The target is a bacterial GIY-YIG domain-containing protein.

Target sequence: MVFFVYILQSLKDRSFYVGVSHNPEERLEKHNRPHKGYTGRKQPWVLVYTETFPTKTEALKRENFIKAQKSRVFIENLIKGSSAG

Starting nanobody (VHH), numbered sequentially along the chain: QGQLVESGGGLVQPGGSLRLSCADAGDLIRFFSMAWYRQAPGKERELVARITSSGSTDYADFVKGRFTISRDNAKSTLYLQMNSLKPEDTAMYYCARVNILGGYPDVVAYWGQGTRVTVSA

This is the structural model for those sequences.
Amino acid sequence: MVFFVYILQSLKDRSFYVGVSHNPEERLEKHNRPHKGYTGRKQPWVLVYTETFPTKTEALKRENFIKAQKSRVFIENLIKGSSAG
Amino acid sequence: QGQLVESGGGLVQPGGSLRLSCADAGDLIRFFSMAWYRQAPGKERELVARITSSGSTDYADFVKGRFTISRDNAKSTLYLQMNSLKPEDTAMYYCARVNILGGYPDVVAYWGQGTRVTVSA
Repeated sequence: MVFFVYILQSLKDRSFYVGVSHNPEERLEKHNRPHKGYTGRKQPWVLVYTETFPTKTEALKRENFIKAQKSRVFIENLIKGSSAG
Repeated sequence: QGQLVESGGGLVQPGGSLRLSCADAGDLIRFFSMAWYRQAPGKERELVARITSSGSTDYADFVKGRFTISRDNAKSTLYLQMNSLKPEDTAMYYCARVNILGGYPDVVAYWGQGTRVTVSA
């Protein structure tokens, strides 16, 4: 089974959301459904980064590392590196 | 880094058929929504067909049943079967990983390199 660290970007205010899932597109769809709260106020979201891991523990460790940077530039560099051609 | 590589384009007579292929080096194509776009000279890229990670498909109106998008998860390969080709189908064809947002325009995550399709008498 594959686990993903994924990053969403709000098209409304360009903020980022970092999460872990085995199905990032399902999570994207849920965040884009009408709802109250943080992600609901910033719709729509787009999936801008994924990174795969063989275990959930490794994915959660990576998620925590990314969040701990508290750095927009760090996230932007991850995204740039994943789609550079 | 081109992770999406298209192939199968070429020169074909009107009424002919081509099958385009798109390979994803990461073998994760089954997890994401995918699409084919095309761009004729001097025109904007336009959606041809899209397929969700769950397998639901959608086509541009101009396709009119002539093209079929499909995916082979075992090979991590996306296909576009193009039948009854017309000169107006002449374009560069691009494979793309897309965000399908429902209620909002689709947003392309990244593009392939493109493969040329020419339909001429």

All structures and effects described here are computed predictions, and no binding has been measured.

## Step 1: Leu101Tyr

The first change is Leu101Tyr in the binder's CDR3, and computed binding goes down sharply. In the starting design, Leu101 lies against target Val46, a pairing of two aliphatic side chains. With the larger, aromatic tyrosine, the complex has no reliable predicted arrangement, so there are no new contacts to explain the loss. The starting design remains the reference, the best design so far, on which the next change is made.

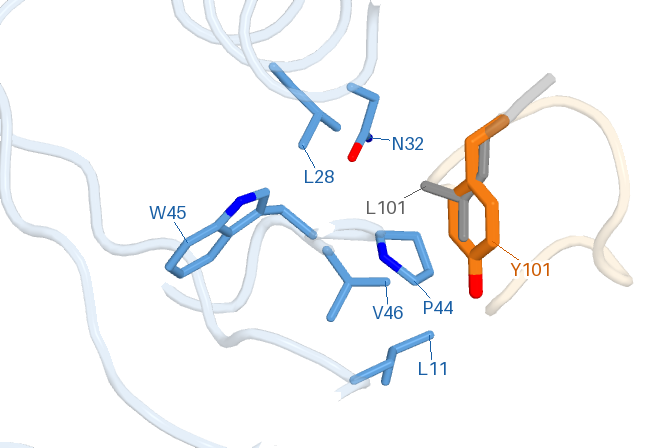
Leu101Tyr, with the old side chain in gray, the new one in orange, and target residues, including Leu11, Pro44 and Val46, in blue. These views use one predicted model apiece and draw its polar contacts as dashes; the description keeps to bonds found in a majority of the models.

## Step 2: Leu28Ile

Leu28Ile, in CDR1, leaves computed binding about where it was. The binder's Leu28 rests on the ring of target Phe4, whereas isoleucine, which branches closer to the backbone, makes no lasting target contact. Elsewhere, binder Arg97 gains a hydrogen bond to the backbone of target Leu47, which may offset the loss. The reference keeps its leucine.

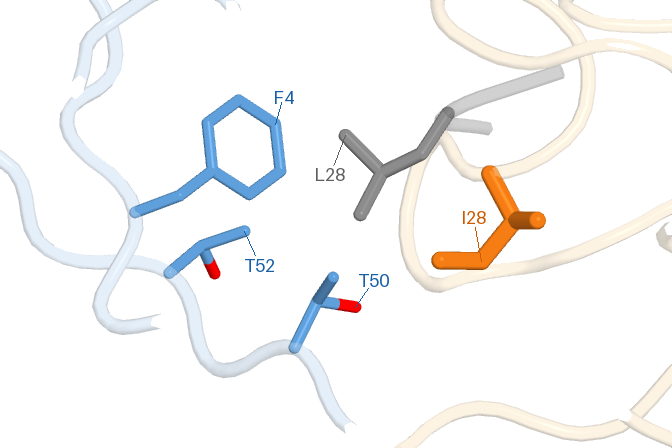
Leu28Ile beside target Phe4, Thr50 and Thr52.

## Step 3: Asn99Val and Leu101Phe

Two CDR3 changes, Asn99Val and Leu101Phe, together have a strongly negative predicted effect. Binder Asn99 sits against target Val46 and Leu47 and hydrogen-bonds to the Leu47 backbone. A valine side chain cannot make that bond, and phenylalanine also alters the neighbouring contact with Val46. The variant cannot be placed on the target with confidence, and the two contributions cannot be separated. Neither change is kept.

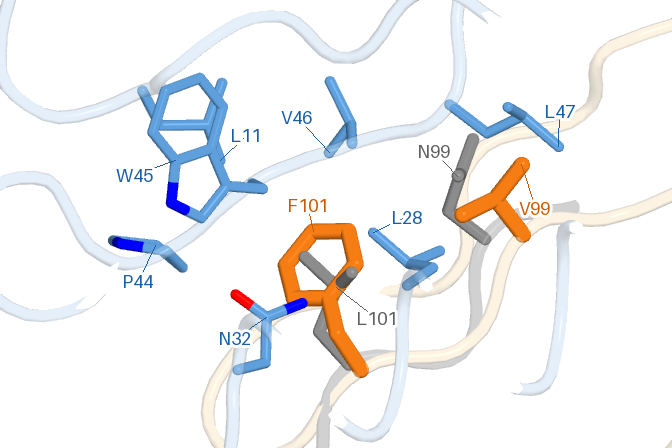
Asn99Val and Leu101Phe, with target residues including Pro44, Val46 and Leu47.

## Step 4: Leu101Ala

With Leu101Ala, computed binding goes down. Alanine reduces the side chain to a methyl group, probably too short to reach target Val46 as leucine does. This is only an inference, because the modelled complex is too uncertain to read. Leu101 stays in the reference.

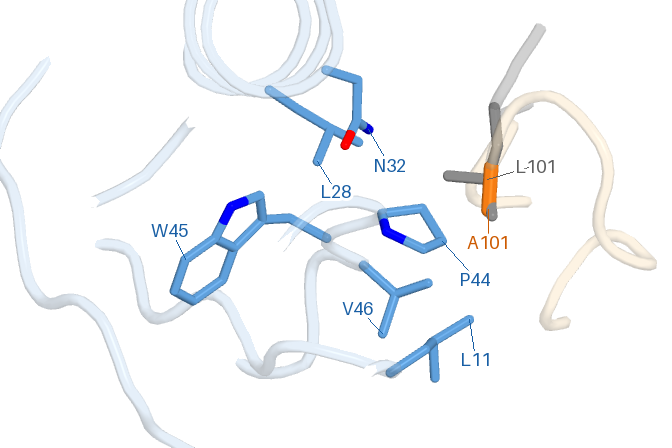
Leu101Ala near target Pro44, Trp45 and Val46.

## Step 5: Leu101Trp

The predicted effect of Leu101Trp is large and negative. A rigid double ring replaces the leucine that meets target Val46, and no dependable binding geometry emerges. Since tryptophan offers plenty of nonpolar surface, hydrophobicity alone seems insufficient here; shape probably matters too, given how the loop sits in this design. The change is dropped.

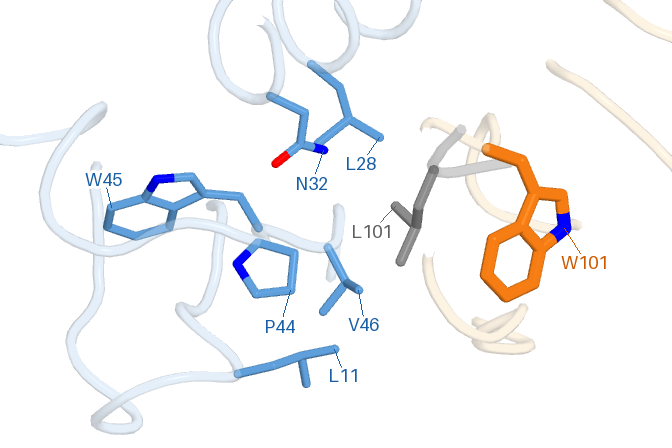
Leu101Trp, with target Leu11, Trp45 and Val46 among the surrounding residues.

## Step 6: Phe32Arg

Phe32Arg in CDR1 has an essentially neutral predicted effect. Binder Phe32 nestles among target Phe4, Glu25, Leu47 and Thr50. Arginine retains the Leu47 contact, forms a salt bridge with Glu25 and hydrogen-bonds to the backbone of target Gly85, while binder Arg97 gains a bond to the backbone of target Ser83. Polar interactions appear to compensate for the lost aromatic packing without surpassing it, and Phe32 is retained.

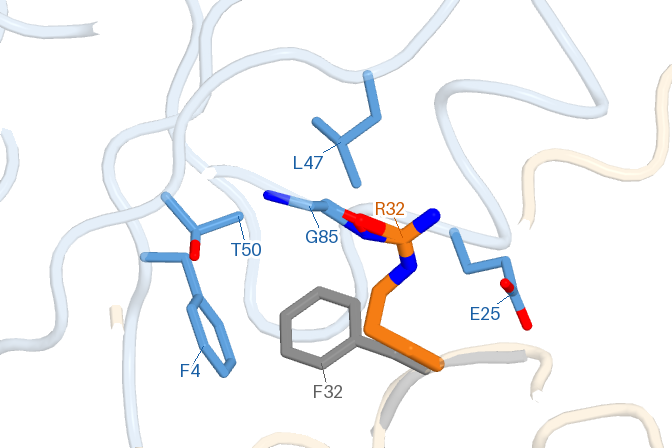
Phe32Arg among target Phe4, Glu25, Leu47, Thr50 and Gly85.

## Step 7: Ile29Leu

Computed binding goes up with Ile29Leu, also in CDR1. Neither side chain touches the target consistently, but nearby binder Phe31 gains a contact with target Val2. The benefit may therefore be indirect, with the differently branched side chain adjusting how the loop presents its other residues. The design with Leu29 becomes the reference.

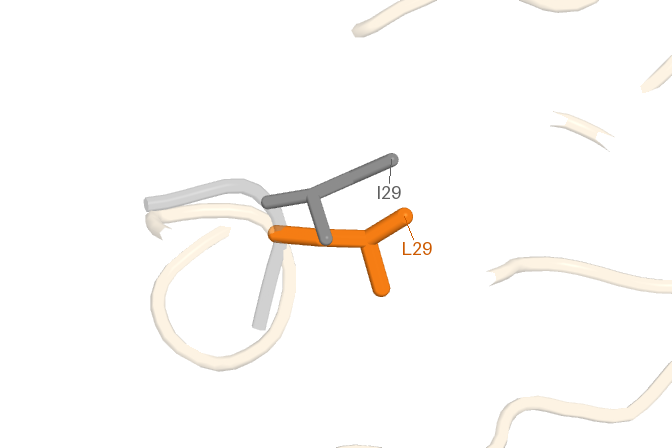
Ile29Leu, with no target residue close enough to be drawn.

## Step 8: Leu101Tyr

Leu101Tyr is now made on the design carrying Leu29, and its predicted effect is strongly negative. The reference still has Leu101 against target Val46, while the tyrosine variant again lacks a trustworthy placement. The CDR1 change evidently does not make tyrosine acceptable, and the reference is unchanged.

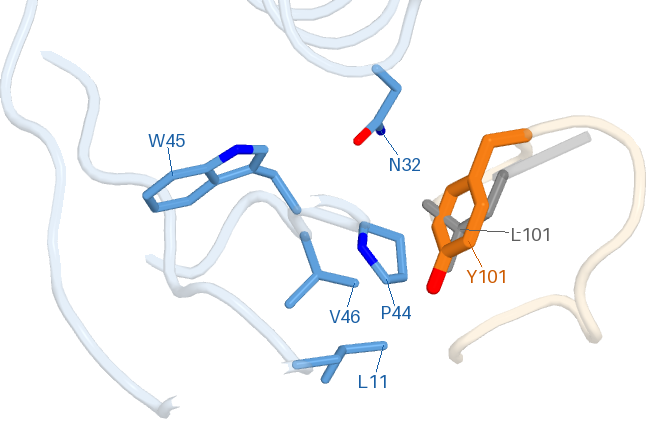
Leu101Tyr with target Leu11, Asn32, Pro44, Trp45 and Val46.

## Step 9: Phe32Gln and Leu101Phe

When Phe32Gln is combined with Leu101Phe, computed binding goes down steeply. The first change puts a polar amide in place of the ring beside target Phe4 and Leu47; the second puts a ring in place of the leucine on target Val46. The prediction gives no clear interface for the pair, and either change, or both, could be responsible. Both are discarded.

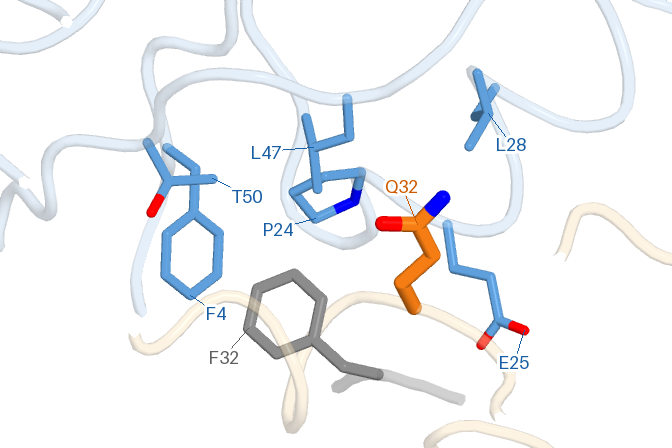
Phe32Gln, with target residues including Phe4, Glu25, Leu47 and Thr50.

## Step 10: Ser33Gly

Ser33Gly in CDR1 has a negative predicted effect. Binder Ser33 hydrogen-bonds to target Glu25 through both its backbone and its hydroxyl, and glycine preserves only the backbone bond. New contacts, from binder Phe32 to target Pro24 and from binder Leu101 to target Leu28, do not make up the difference. The hydroxyl is probably a useful partner for the carboxylate, although glycine may also loosen the loop. Ser33 stays.

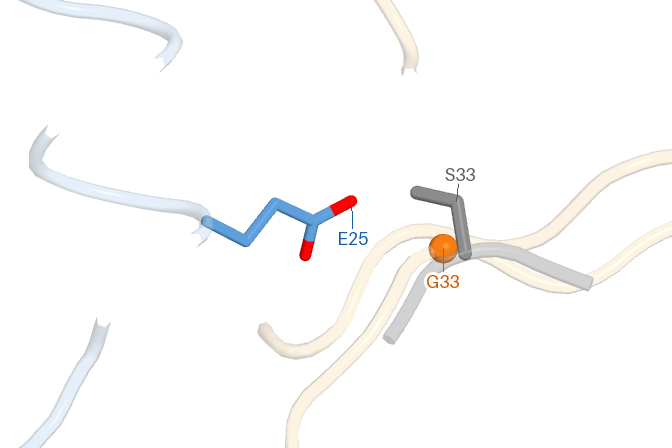
Ser33Gly next to target Glu25.

## Step 11: Asn99Gly

Computed binding goes far down with Asn99Gly. The change removes the side chain that touches target Val46 and hydrogen-bonds to the backbone of target Leu47, and the binder's position becomes uncertain. Asn99 may anchor CDR3 to this target strand, with the added flexibility of glycine as a possible second cost. The reference keeps asparagine.

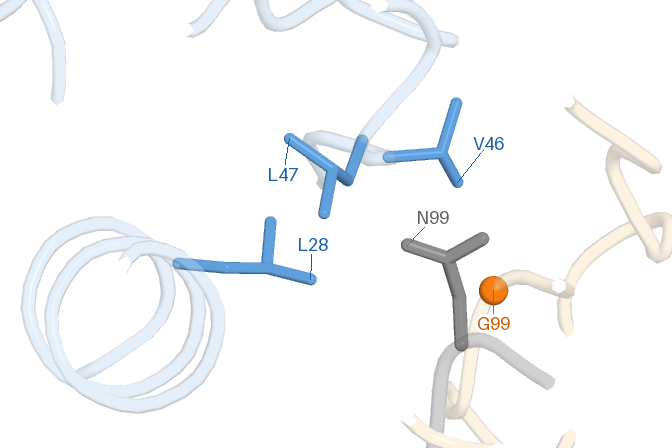
Asn99Gly with target Leu28, Val46 and Leu47.

## Step 12: Leu28Met

Leu28Met makes no appreciable difference to computed binding. In the current reference, binder Leu28 lies against target Phe4 and Thr52, and methionine reaches the same residues. A flexible nonpolar side chain of similar size seems to do the same job, and the change is not carried forward.

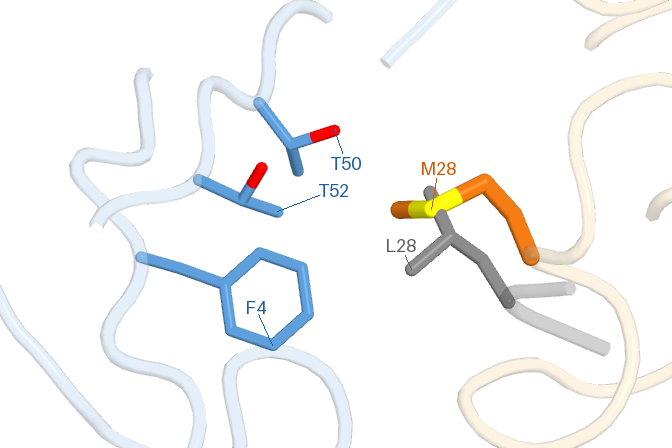
Leu28Met alongside target Phe4, Thr50 and Thr52.

## Step 13: Val107Ile

For Val107Ile in CDR3, the predicted effect is negative. Binder Val107 sits against target Val46, whereas isoleucine only grazes Val46 and target Leu11. The extra carbon thus brings looser contact, perhaps because the loop has to shift to accommodate it in this design. Valine is retained.

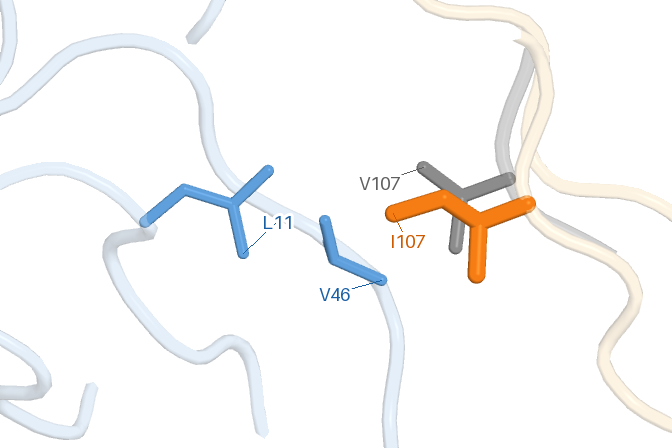
Val107Ile near target Leu11 and Val46.

## Step 14: Thr52Ser and Ala109Leu

Thr52Ser in CDR2 comes together with Ala109Leu in CDR3, and computed binding goes up. Binder position 52 has no persistent target contact before or after. Ala109 has none either, but leucine reaches target Leu47 and Val48, extending the nonpolar contact along the strand. That is a plausible source of the gain, although neither change is tested alone.

The rest of the interface also shifts. Binder Tyr104 gains target Leu11, while binder Phe32 loses target Leu47 and binder Leu101 loses target Val46. Both changes join Leu29 in the new reference.

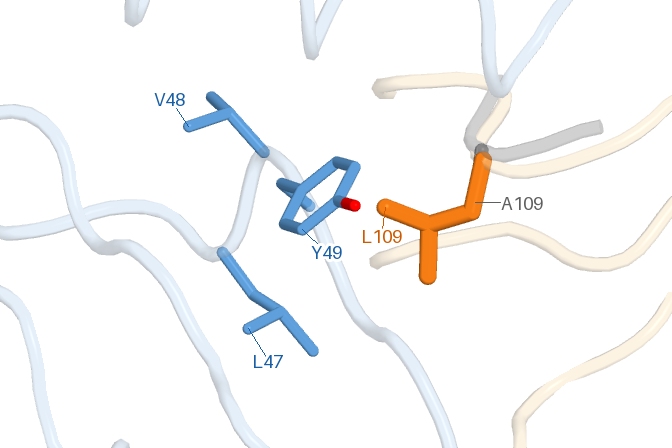
Ala109Leu with target Leu47, Val48 and Tyr49, the old binder superimposed on the new pose.

## Step 15: Leu101Tyr

Made on this reference, Leu101Tyr has a positive predicted effect. Leu101 now only brushes target Asn32 and Trp45, whereas tyrosine settles against target Leu11, Pro44 and Val46, a nonpolar patch suited to a broad ring. Binder Phe32 regains target Leu47, and binder Tyr104 gives up target Pro44. Tyr101 enters the reference.

The same change is strongly unfavorable in steps 1 and 8, and only Thr52Ser and Ala109Leu distinguish this background from that of step 8. Together they probably seat CDR3 differently, so that the ring finds a place to fit.

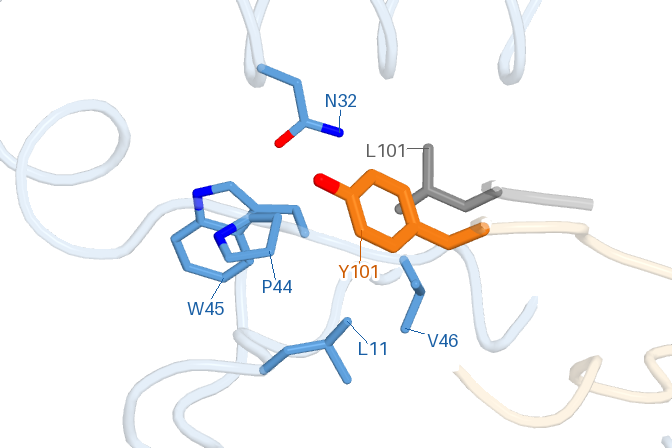
Leu101Tyr among target Leu11, Asn32, Pro44, Trp45 and Val46.

## Step 16: Val107Ile and Val108Ile

Computed binding holds roughly steady with Val107Ile and Val108Ile in CDR3. Binder position 107 contacts target Val46 and Val48 with either side chain, and position 108 only skims target Ser83 in both designs. The penalty of step 13 is not seen, which could reflect either the altered background or the accompanying change. The reference keeps both valines.

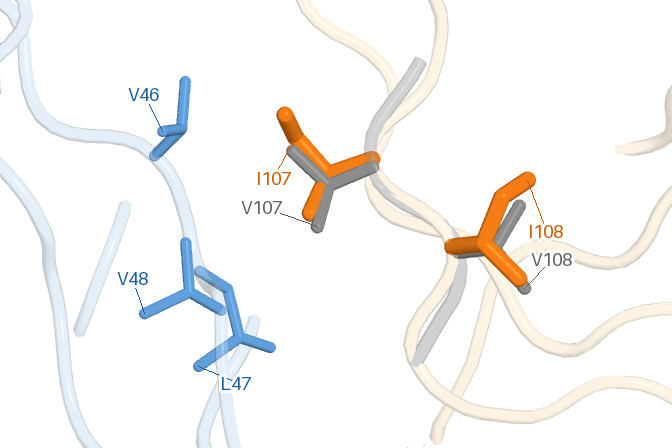
Val107Ile and Val108Ile beside target Val46, Leu47 and Val48.

## Step 17: Leu109Tyr

With Leu109Tyr, computed binding goes down a long way. Tyrosine still meets target Leu47 and Val48, but contacts elsewhere are rearranged. Binder Phe32, Tyr101 and Val107 lose target Leu47, Leu11 and Val48, respectively, while binder Asn99, Tyr104 and Tyr110 gain target Val46, Pro44 and Ser82. The bulkier, more polar side chain may push the interface into a poorer fit, though the contacts alone do not explain the size of the drop. Leu109 stays.

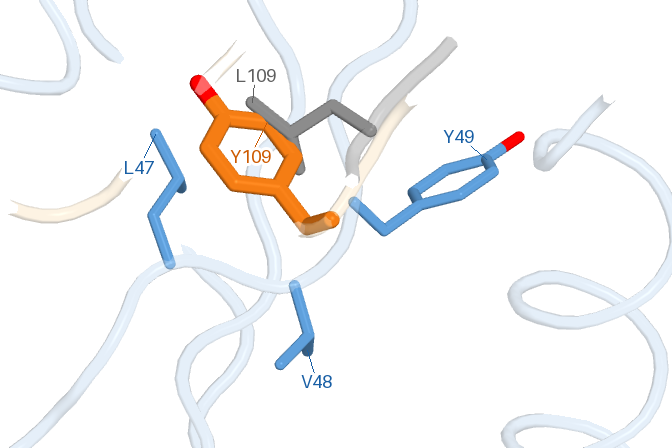
Leu109Tyr with target Leu47, Val48 and Tyr49.

## Step 18: Asn99Met

Asn99Met has a strongly negative predicted effect. Binder Asn99 touches target Leu47 and hydrogen-bonds to its backbone. Methionine is longer and has no amide, and the variant yields no credible bound arrangement. Valine, glycine and methionine all lack this group, which suggests that the hydrogen bond matters, although valine is only tested alongside another change. The reference keeps Asn99.

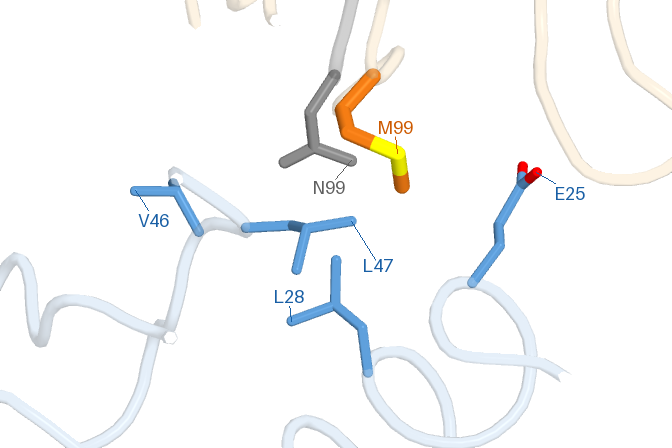
Asn99Met near target Glu25, Leu28, Val46 and Leu47.

## The final design and what the target favors

The best design is the reference from step 15, carrying Ile29Leu, Thr52Ser, Leu101Tyr and Ala109Leu. Its computed binding is far above that of the start, and its interface is predicted with confidence.

Final sequence: QGQLVESGGGLVQPGGSLRLSCADAGDLLRFFSMAWYRQAPGKERELVARISSSGSTDYADFVKGRFTISRDNAKSTLYLQMNSLKPEDTAMYYCARVNIYGGYPDVVLYWGQGTRVTVSA

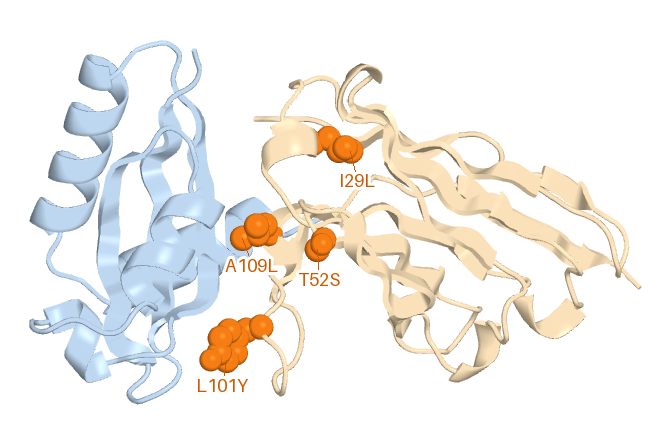
The whole final complex, with the target in pale blue, the binder in pale orange and the side chains that differ from the start as orange spheres.

The predictions favor a CDR3 that covers the target's nonpolar strand from Val46 to Val48 and also hydrogen-bonds to its backbone. Binder Asn99 supplies that bond, while Val107 and Leu109 supply aliphatic packing. Binder Tyr101 covers target Leu11, Pro44 and Val46, with binder Tyr104 also on Leu11. Tyrosine at 101 is favored only once Ser52 and Leu109 are present; without them, leucine fares better than every replacement tried.

The other half of the modelled interface centers on target Phe4 and Glu25. Binder Leu28, Phe31 and Phe32 surround Phe4 with nonpolar side chains, and Leu29 appears to help indirectly. Binder Ser33 and Ser53 give Glu25 small hydrogen-bonding partners, and binder Gln1 contacts target Glu51 and Thr52, though positions 1, 31, 53 and 104 are never varied. There is some latitude here, since isoleucine or methionine at 28 and arginine at 32 are tolerated without gain.

The predictions argue against replacing Asn99, removing the hydroxyl of Ser33 or putting tyrosine at 109, and they offer no reward for enlarging Val107. They favor keeping the hydrogen bonds to target Glu25 and the Leu47 backbone, and surrounding them with largely nonpolar side chains sized to the way the loops sit on the target.